Researcher: A leucine on the target's surface lies right under the fourth helix of our minibinder. The target is a LuxR family transcriptional regulator from Streptomyces.

Target: MKQVVLNCPYRDPGRDPIAKTVRLDRLTGRERQVLLLLGSGMNNTELSGELQIAERTVKAHTARVLEKLELPSRLEAAVVSVLLHEALCEDPGCVRGGGEAEDSPASAA

Starting binder: GKKRLMRLYEESEAALEKNAGSPEALLRYFRSPEIWRRIYDAVTDEESKREVSFLFRVFDILGKQRPLPSARKVRRLVRLLLRILKRAARQ

The two are predicted to dock like this:
């Protein structure tokens, strides 16, 4: 029946993959940090060092993120993180540090 | 093998840098069936093959959308691919 939505942010077989059905408000602050960093492609060791927590705690947070967002895999969460970056990074962290690239592509060239 | 993967990693990194400001150019490169086949064939472990397949489906879907996602978002997705390739090449 339907398109298999292995596409980025939405894993609902009967749903538009671009629609905003991912409930970021279900995540704790720590879970949002984990999701945000998954978008950069960090592995558990890198996440552990970045967040100053044990790797097993990273694994637990990741599992909770997947469960709460109903995503089937860590990579799919990383893609969601990238595509919904603005919603995750409520401060202009990427903007403060260098979020300017979203305007004109020529400014980066 | 490993040499082929590392070469593909370097080619992909160069494409990212060359096209960094254009989501259209980035998606054109990473939606190429030739690029997909070369990367998929060079990756040998099953988990990495699955991850690569998923990302290329994402690139394909995004390339059909209008408006295109920002160049920054596409670059971040390419960076996820690059990390997979680098990890697989170091195996």
């Amino acid at each position: 029946m339907k398109q298999v939505v292995l596409n980025c942010p939405y894993r609902d077989p009967g749903r538009d993959p671009i629609a905003k059905t991912v409930r970021l408000d279900r995540l704790t602050g720590r879970e949002r940090q984990v999701l945000l960093l998954l978008g950069s492609g960090m592995n558990n060791t890198e996440l552990s060092g970045e967040l100053q927590i044990a790797e097993r705690t990273v694994k637990a947070h990741t599992a909770r993120v997947l469960e709460k967002l109903e995503l089937p895999s860590r990579l799919e969460a990383a893609v969601v993180s990238v595509l919904l970056h603005e919603a995750l990074c409520e401060d202009p962290g990427c903007v403060r540090g260098g979020g300017e690239a979203e305007d004109s592509p020529a400014s980066a060239a | 093998g490993k040499k082929r993967l590392m070469r593909l990693y370097e080619e992909s990194e160069a494409a990212l840098e060359k096209n960094a400001g254009s989501p259209e150019a980035l998606l054109r490169y990473f939606r190429s069936p030739e690029i997909w086949r070369r990367i998929y064939d060079a990756v040998t472990d099953e988990e990495s093959k699955r991850e690569v397949s998923f990302l290329f489906r994402v690139f394909d879907i995004l390339g059909k959308q209008r408006p295109l996602p920002s160049a920054r978002k596409v670059r971040r997705l390419v960076r996820l691919l690059l990390r997979i390739l680098k990890r697989a090449a170091r195996q």

How do they meet?

Modeller: Every structure and binding outcome here is computed, not measured. That leucine is L75. Binder helix 4 covers it and the target's E76 and V79, while helix 5 lies along the target's A78, V82 and L83, with salt bridges to E46 and E86.

Researcher: I only have budget for substitutions that improve binding. Does R57→Q/R87→E qualify?

Modeller: It doesn't; predicted binding is flat. Neither position, in helices 4 and 5, holds a steady target contact before or after, which may be why losing positive charge matters little. We keep the starting binder as the working design.

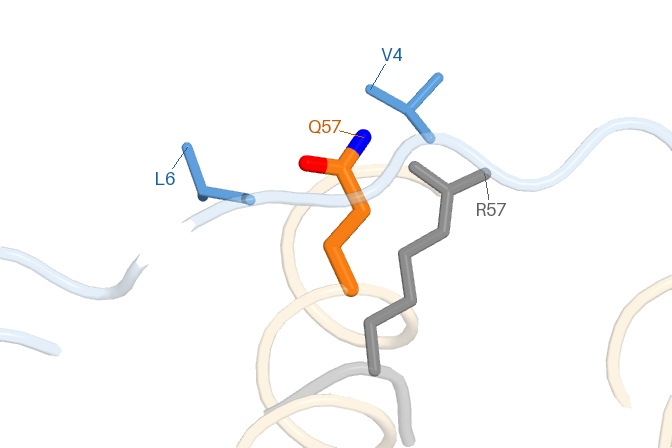
R57→Q near the target's V4 and L6, with the old side chain gray, the new one orange and target residues blue. Only one of the repeated predictions is pictured each time, with dashes for its possible hydrogen bonds; the text counts only contacts that most of the models share.

Researcher: Does F54→Y help or hurt?

Modeller: It helps, by prediction, and enters the working design. Either ring rests on the target's L75, E76 and V79. The pose shifts and binder R72 meets the target's D103, but the added hydroxyl shows no hydrogen bond, so the cause of the gain is unclear.

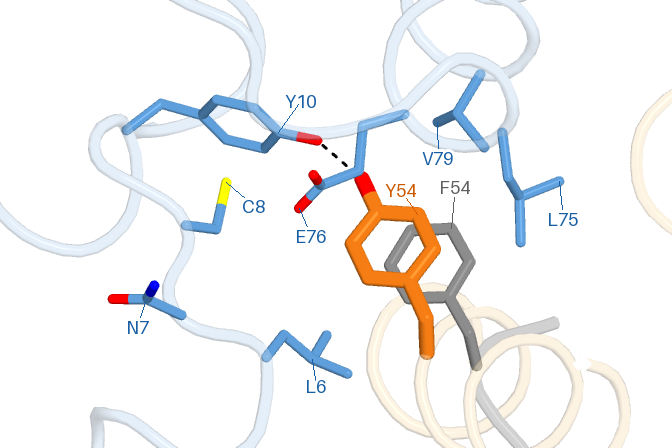
F54→Y with the target's L75, E76 and V79.

Researcher: True or false: Y54→R/R72→Y would favor binding.

Modeller: False; predicted binding drops sharply. R54 forms a salt bridge with the target's E76 and touches Y10, but leaves L75 and V79, and binder L55 also loses L75. In helix 5, position 72 trades a salt bridge with the target's D103 for contacts with R96 and G97. Lost hydrophobic cover is a plausible cause, though either substitution could contribute.

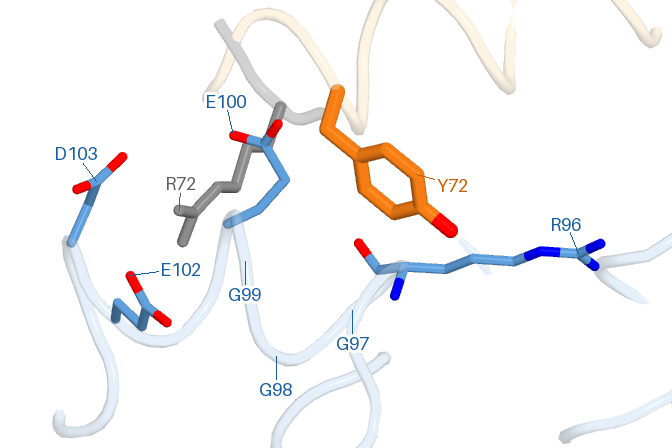
R72→Y beside the target's R96, G97, E102 and D103.

Researcher: If we introduce Y54→V/R83→Y, should we expect improvement?

Modeller: No, expect a large decline, with no reliable docking. Valine is probably too short to replace the ring. In helix 5, R83 hydrogen-bonds to the backbone of the target's G41 and pairs with E46, a charge pairing tyrosine cannot supply. The two effects can't be separated.

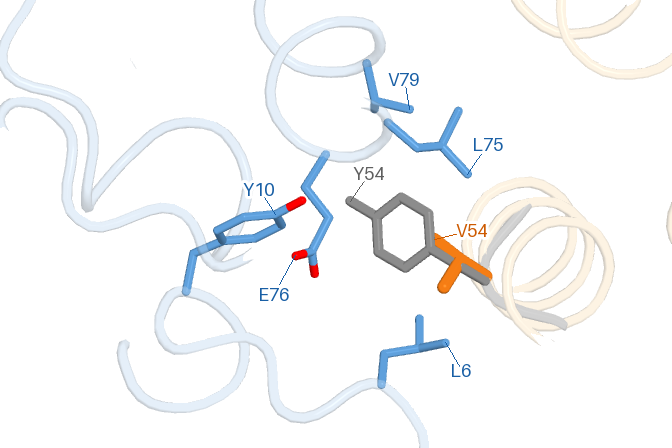
Y54→V laid onto the earlier pose, near the target's L75, E76 and V79.

Researcher: Does R76→K/L80→D earn a place in the budget?

Modeller: No; predicted binding falls steeply, and the binder's placement becomes uncertain. In the working design, R76 touches the target's V82 and hydrogen-bonds to H85, while L80 sits against A78. Putting a carboxylate on that nonpolar surface looks costly, but the lysine may share the blame.

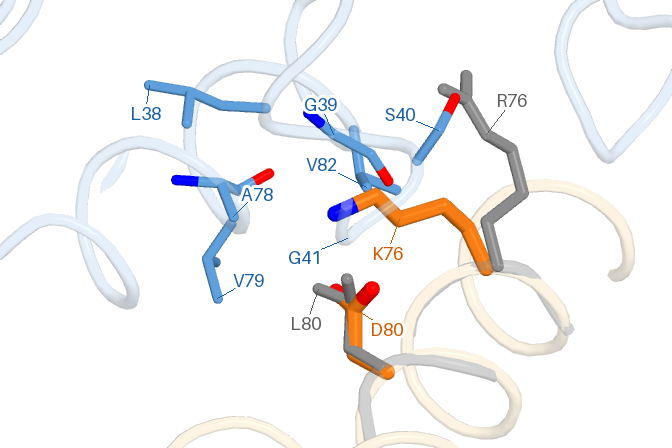
R76→K/L80→D laid onto the earlier pose, near the target's A78, V79 and V82.

Researcher: Is L77→Y/I84→M a help or a hindrance?

Modeller: A severe hindrance in the prediction, leaving no trustworthy pose. These helix 5 residues supply close packing, L77 against the target's V79 and V82, and I84 against L75. Tyrosine might crowd the valines, or flexible methionine might fit less well.

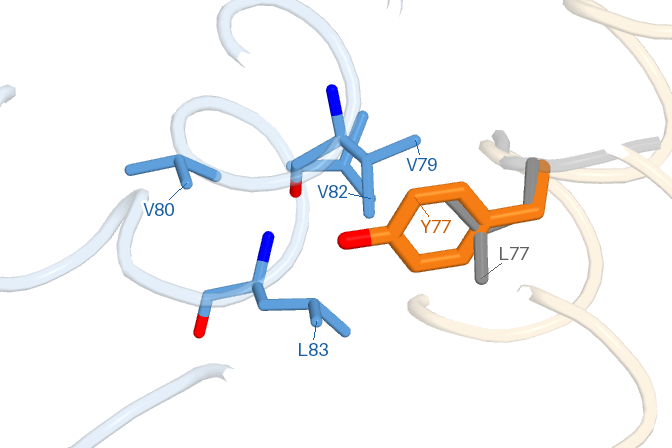
L77→Y laid onto the earlier pose, near the target's V79, V82 and L83.

Researcher: True or false: Y54→K alone would favor binding.

Modeller: False; it is predicted to disfavor binding strongly, and no dependable complex emerges. This round isolates position 54. Lysine could in principle pair with the target's E76, but a thin, charged chain seems a poor replacement for a ring covering L75 and V79.

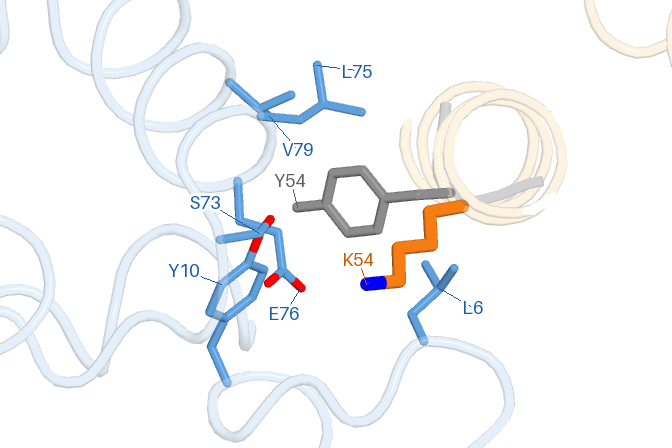
Y54→K laid onto the earlier pose, near the target's L75, E76 and V79.

Researcher: Should we expect a better binder from E51→D/R76→S?

Modeller: Yes, improvement is expected, and both substitutions are carried forward. D51, in helix 4, touches the target's L75 as glutamate did. S76 keeps the target's V82 but gives up the hydrogen bond to H85, and binder R72 leaves D103 as the pose shifts. Shorter side chains may let the helices settle better, but the contacts don't explain the gain or assign it to either one.

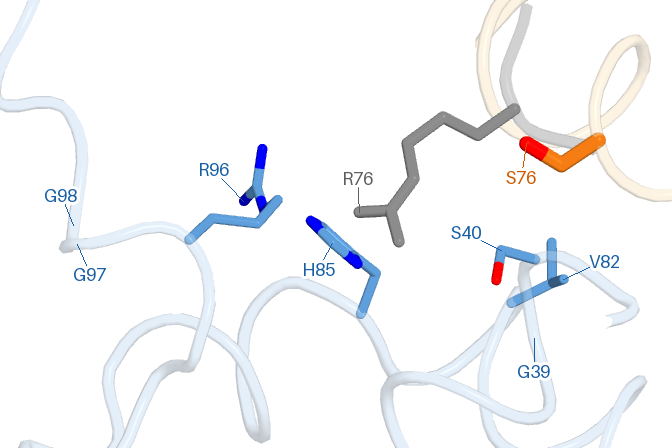
R76→S near the target's V82 and H85.

Researcher: Would D51→N qualify for my budget?

Modeller: It wouldn't; predicted binding goes far down. Asparagine still touches the target's L75, while the pose shifts and binder Y54 picks up the target's Y10. Since glutamate and aspartate both serve here, negative charge may matter, although no salt bridge shows why.

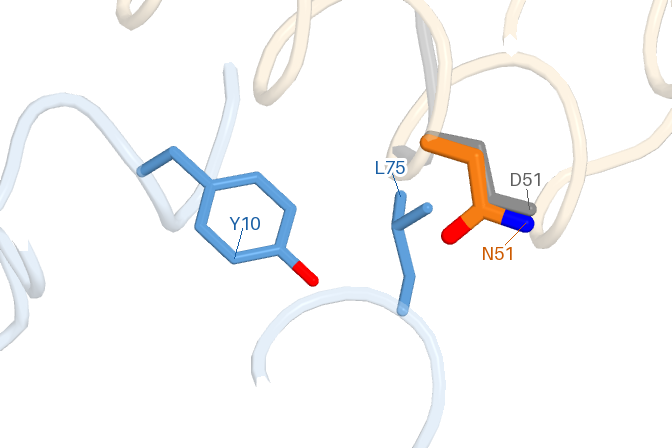
D51→N near the target's Y10 and L75, with the old binder laid onto the new pose.

Researcher: Does I61→R/R72→N help or hurt?

Modeller: It is predicted to help, and both join the working design. In helix 4, I61 touched the target's Y10; R61 instead lies along the loop residues D16, P17 and I18, forming a salt bridge with D16. In the shifted pose, binder Y54 hydrogen-bonds to the backbone of P17, and binder R57 also rests on that proline. Position 72 has no steady contact either way, so arginine's reach and charge are the likelier explanation, though untested alone.

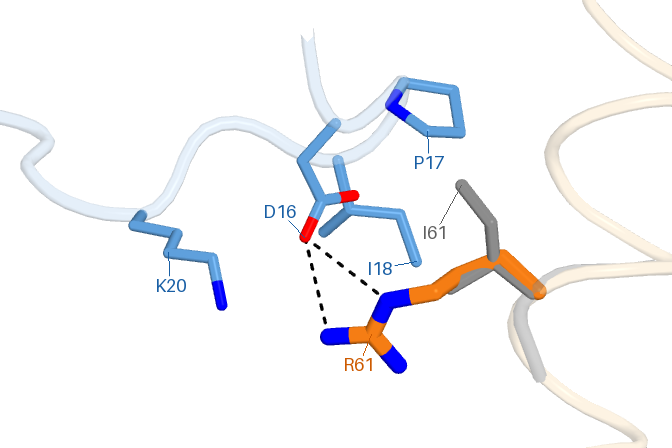
I61→R with the target's D16, P17 and I18, the old binder laid onto the new pose.

Researcher: True or false: D41→N/Y54→F would favor binding.

Modeller: False; predicted binding is essentially unaffected, so the working design stands. Position 41, in helix 3, makes no lasting contact with either side chain. F54 loses the hydrogen bond but still covers the target's P17, L75, E76 and V79, and binder V58 gains the target's I18. At this stage the ring seems to matter more than its hydroxyl.

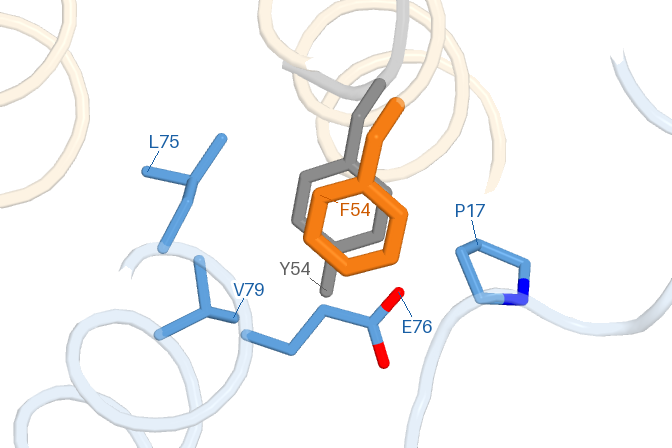
Y54→F with the target's P17, L75, E76 and V79.

Researcher: If we introduce Y54→D/K73→L, should the binder improve?

Modeller: No, expect a steep decline and no credible pose. Aspartate removes the ring and would put negative charge near the target's E76. In helix 5, K73 lies against the target's V82 and L83, hydrogen-bonds to the L83 backbone and pairs with E86; leucine can make neither polar link. Either loss might be enough.

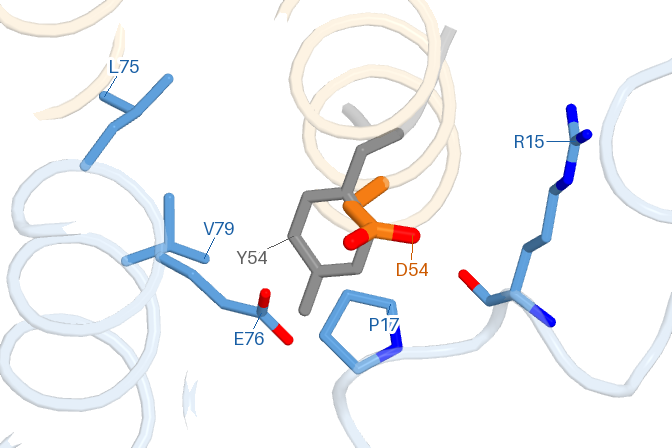
Y54→D near the target's P17, L75, E76 and V79.

Researcher: Is L77→V worth the budget?

Modeller: It isn't; predicted binding goes down. Leucine reaches the target's V79 and V82, whereas valine only grazes V82. Binder L80 picks up V79, apparently without making up the loss. Being hydrophobic seems insufficient here without the length.

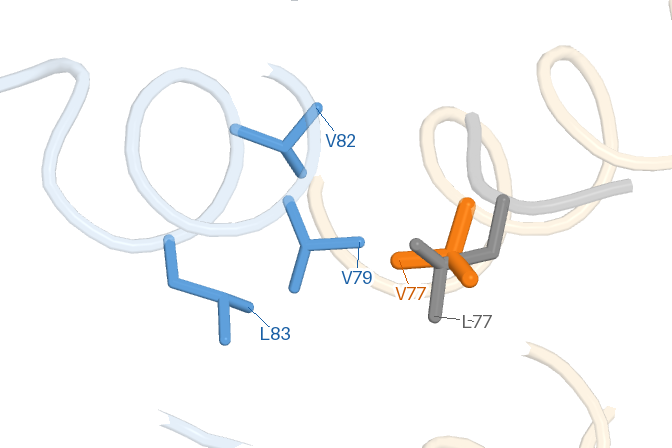
L77→V with the target's V79, V82 and L83.

Researcher: Does R83→K help or hurt?

Modeller: Neither, in the prediction, so R83 stays. Lysine loses the hydrogen bond to the target's G41 backbone, yet still touches G41 and pairs with E46. That suggests a long, positive side chain is enough.

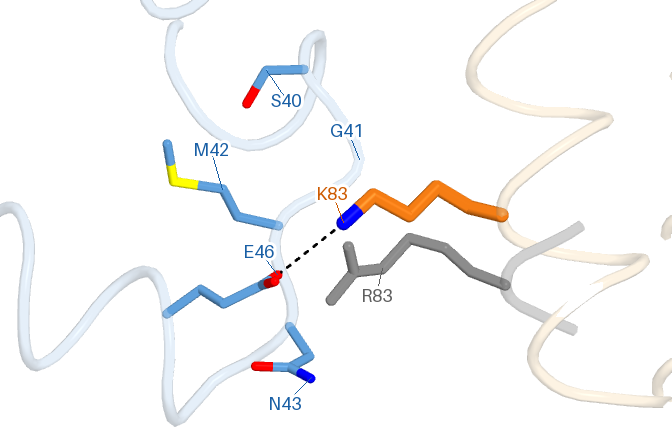
R83→K with the target's G41 and E46.

Researcher: True or false: Y54→H/V58→I would favor binding.

Modeller: False; modelled binding is much weaker. H54 hydrogen-bonds to the target's E76 but loses the tyrosine's packing and its bond to P17. I58, a turn along helix 4, keeps the target's V79 but leaves P17, as do binder R57 and R61. Binder S76 gains a hydrogen bond to the target's R96 in the shifted pose. The smaller, more polar ring or the bulkier isoleucine could be loosening the hold on the loop.

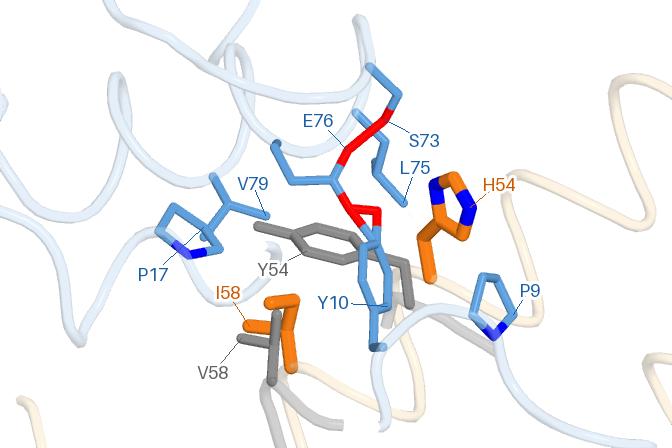
Y54→H/V58→I near the target's P17, L75, E76 and V79.

Researcher: Should we expect improvement from S76→G?

Modeller: No, expect no meaningful change, and we keep serine. Glycine scarcely reaches the target's V82, and small gains and losses elsewhere appear to balance. The serine side chain probably contributes little itself.

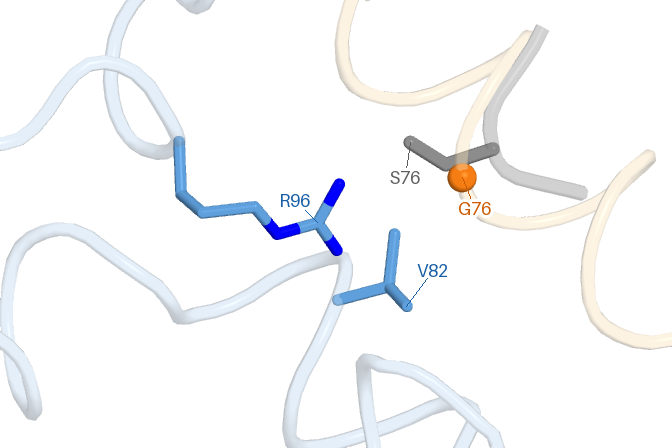
S76→G near the target's V82 and R96.

Researcher: Does Y40→F qualify for the budget?

Modeller: It doesn't; predicted binding is level, and Y40 remains. Neither ring at this helix 3 position stays in touch with the target, so the hydroxyl has no evident interface role.

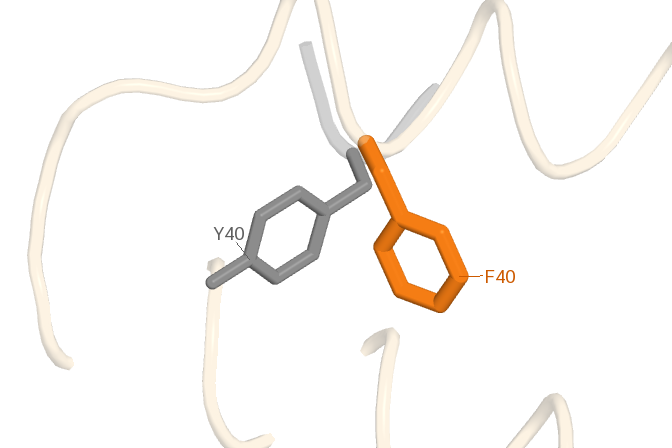
Y40→F, with the old binder laid onto the new pose and no target residue close enough to draw.

Researcher: Does D41→P help or hurt?

Modeller: Neither, as modelled, so it isn't adopted. Proline can disturb a helix, and the pose does shift: binder V58 gains the target's I18 while binder L62 loses L83. Position 41 itself still has no steady target contact.

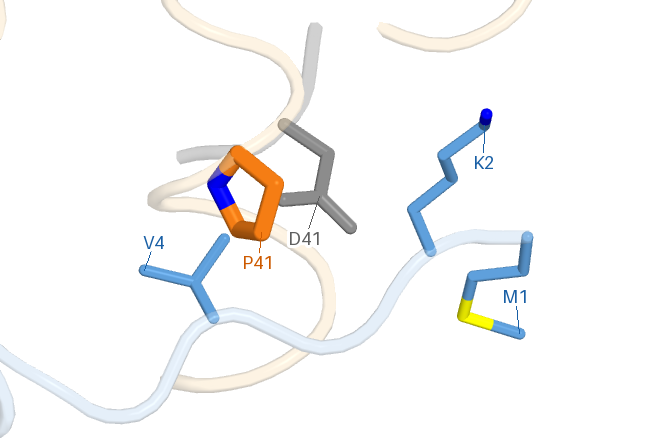
D41→P near the target's M1, K2 and V4.

Researcher: Which design comes out best, and what does this target want?

Modeller: The best carries E51→D/F54→Y/I61→R/R72→N/R76→S. Its predicted binding is far better than the starting binder's, with a confidently modelled interface.

Final binder: GKKRLMRLYEESEAALEKNAGSPEALLRYFRSPEIWRRIYDAVTDEESKRDVSYLFRVFDRLGKQRPLPSANKVRSLVRLLLRILKRAARQ

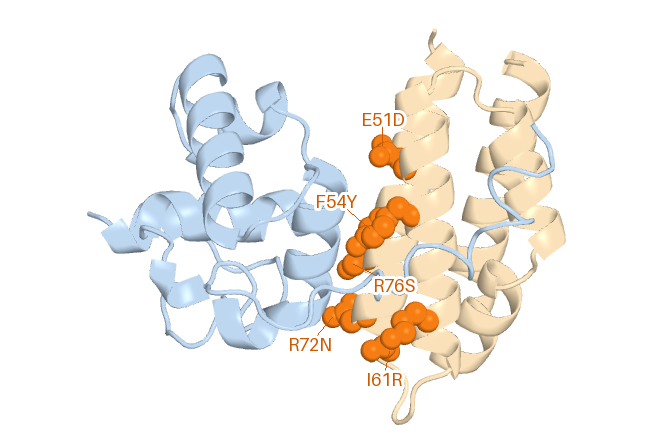
The final complex, with the target pale blue, the binder pale orange and side chains that differ from the start as orange spheres.

Modeller: The predictions favor a hydrophobic center over the target's L75, A78, V79 and V82. Binder position 54 wants tyrosine or phenylalanine, and 77 wants leucine's reach, with L55, V58, L80 and I84 completing the packing.

Around that center, they favor long, positive side chains facing the target's acids: R61 at D16, K73 at E86, and arginine or lysine at 83 for E46, although 61 and 73 are never changed alone. Position 51 does best acidic, and 76 can be small. Changes at 40, 41 and 87, away from the contacts, show little effect.

They argue against neutralizing 51, shortening 77 and, less directly, putting charge at 80. Above all, avoid giving up the large ring at 54, even for a new salt bridge or hydrogen bond to the target's E76.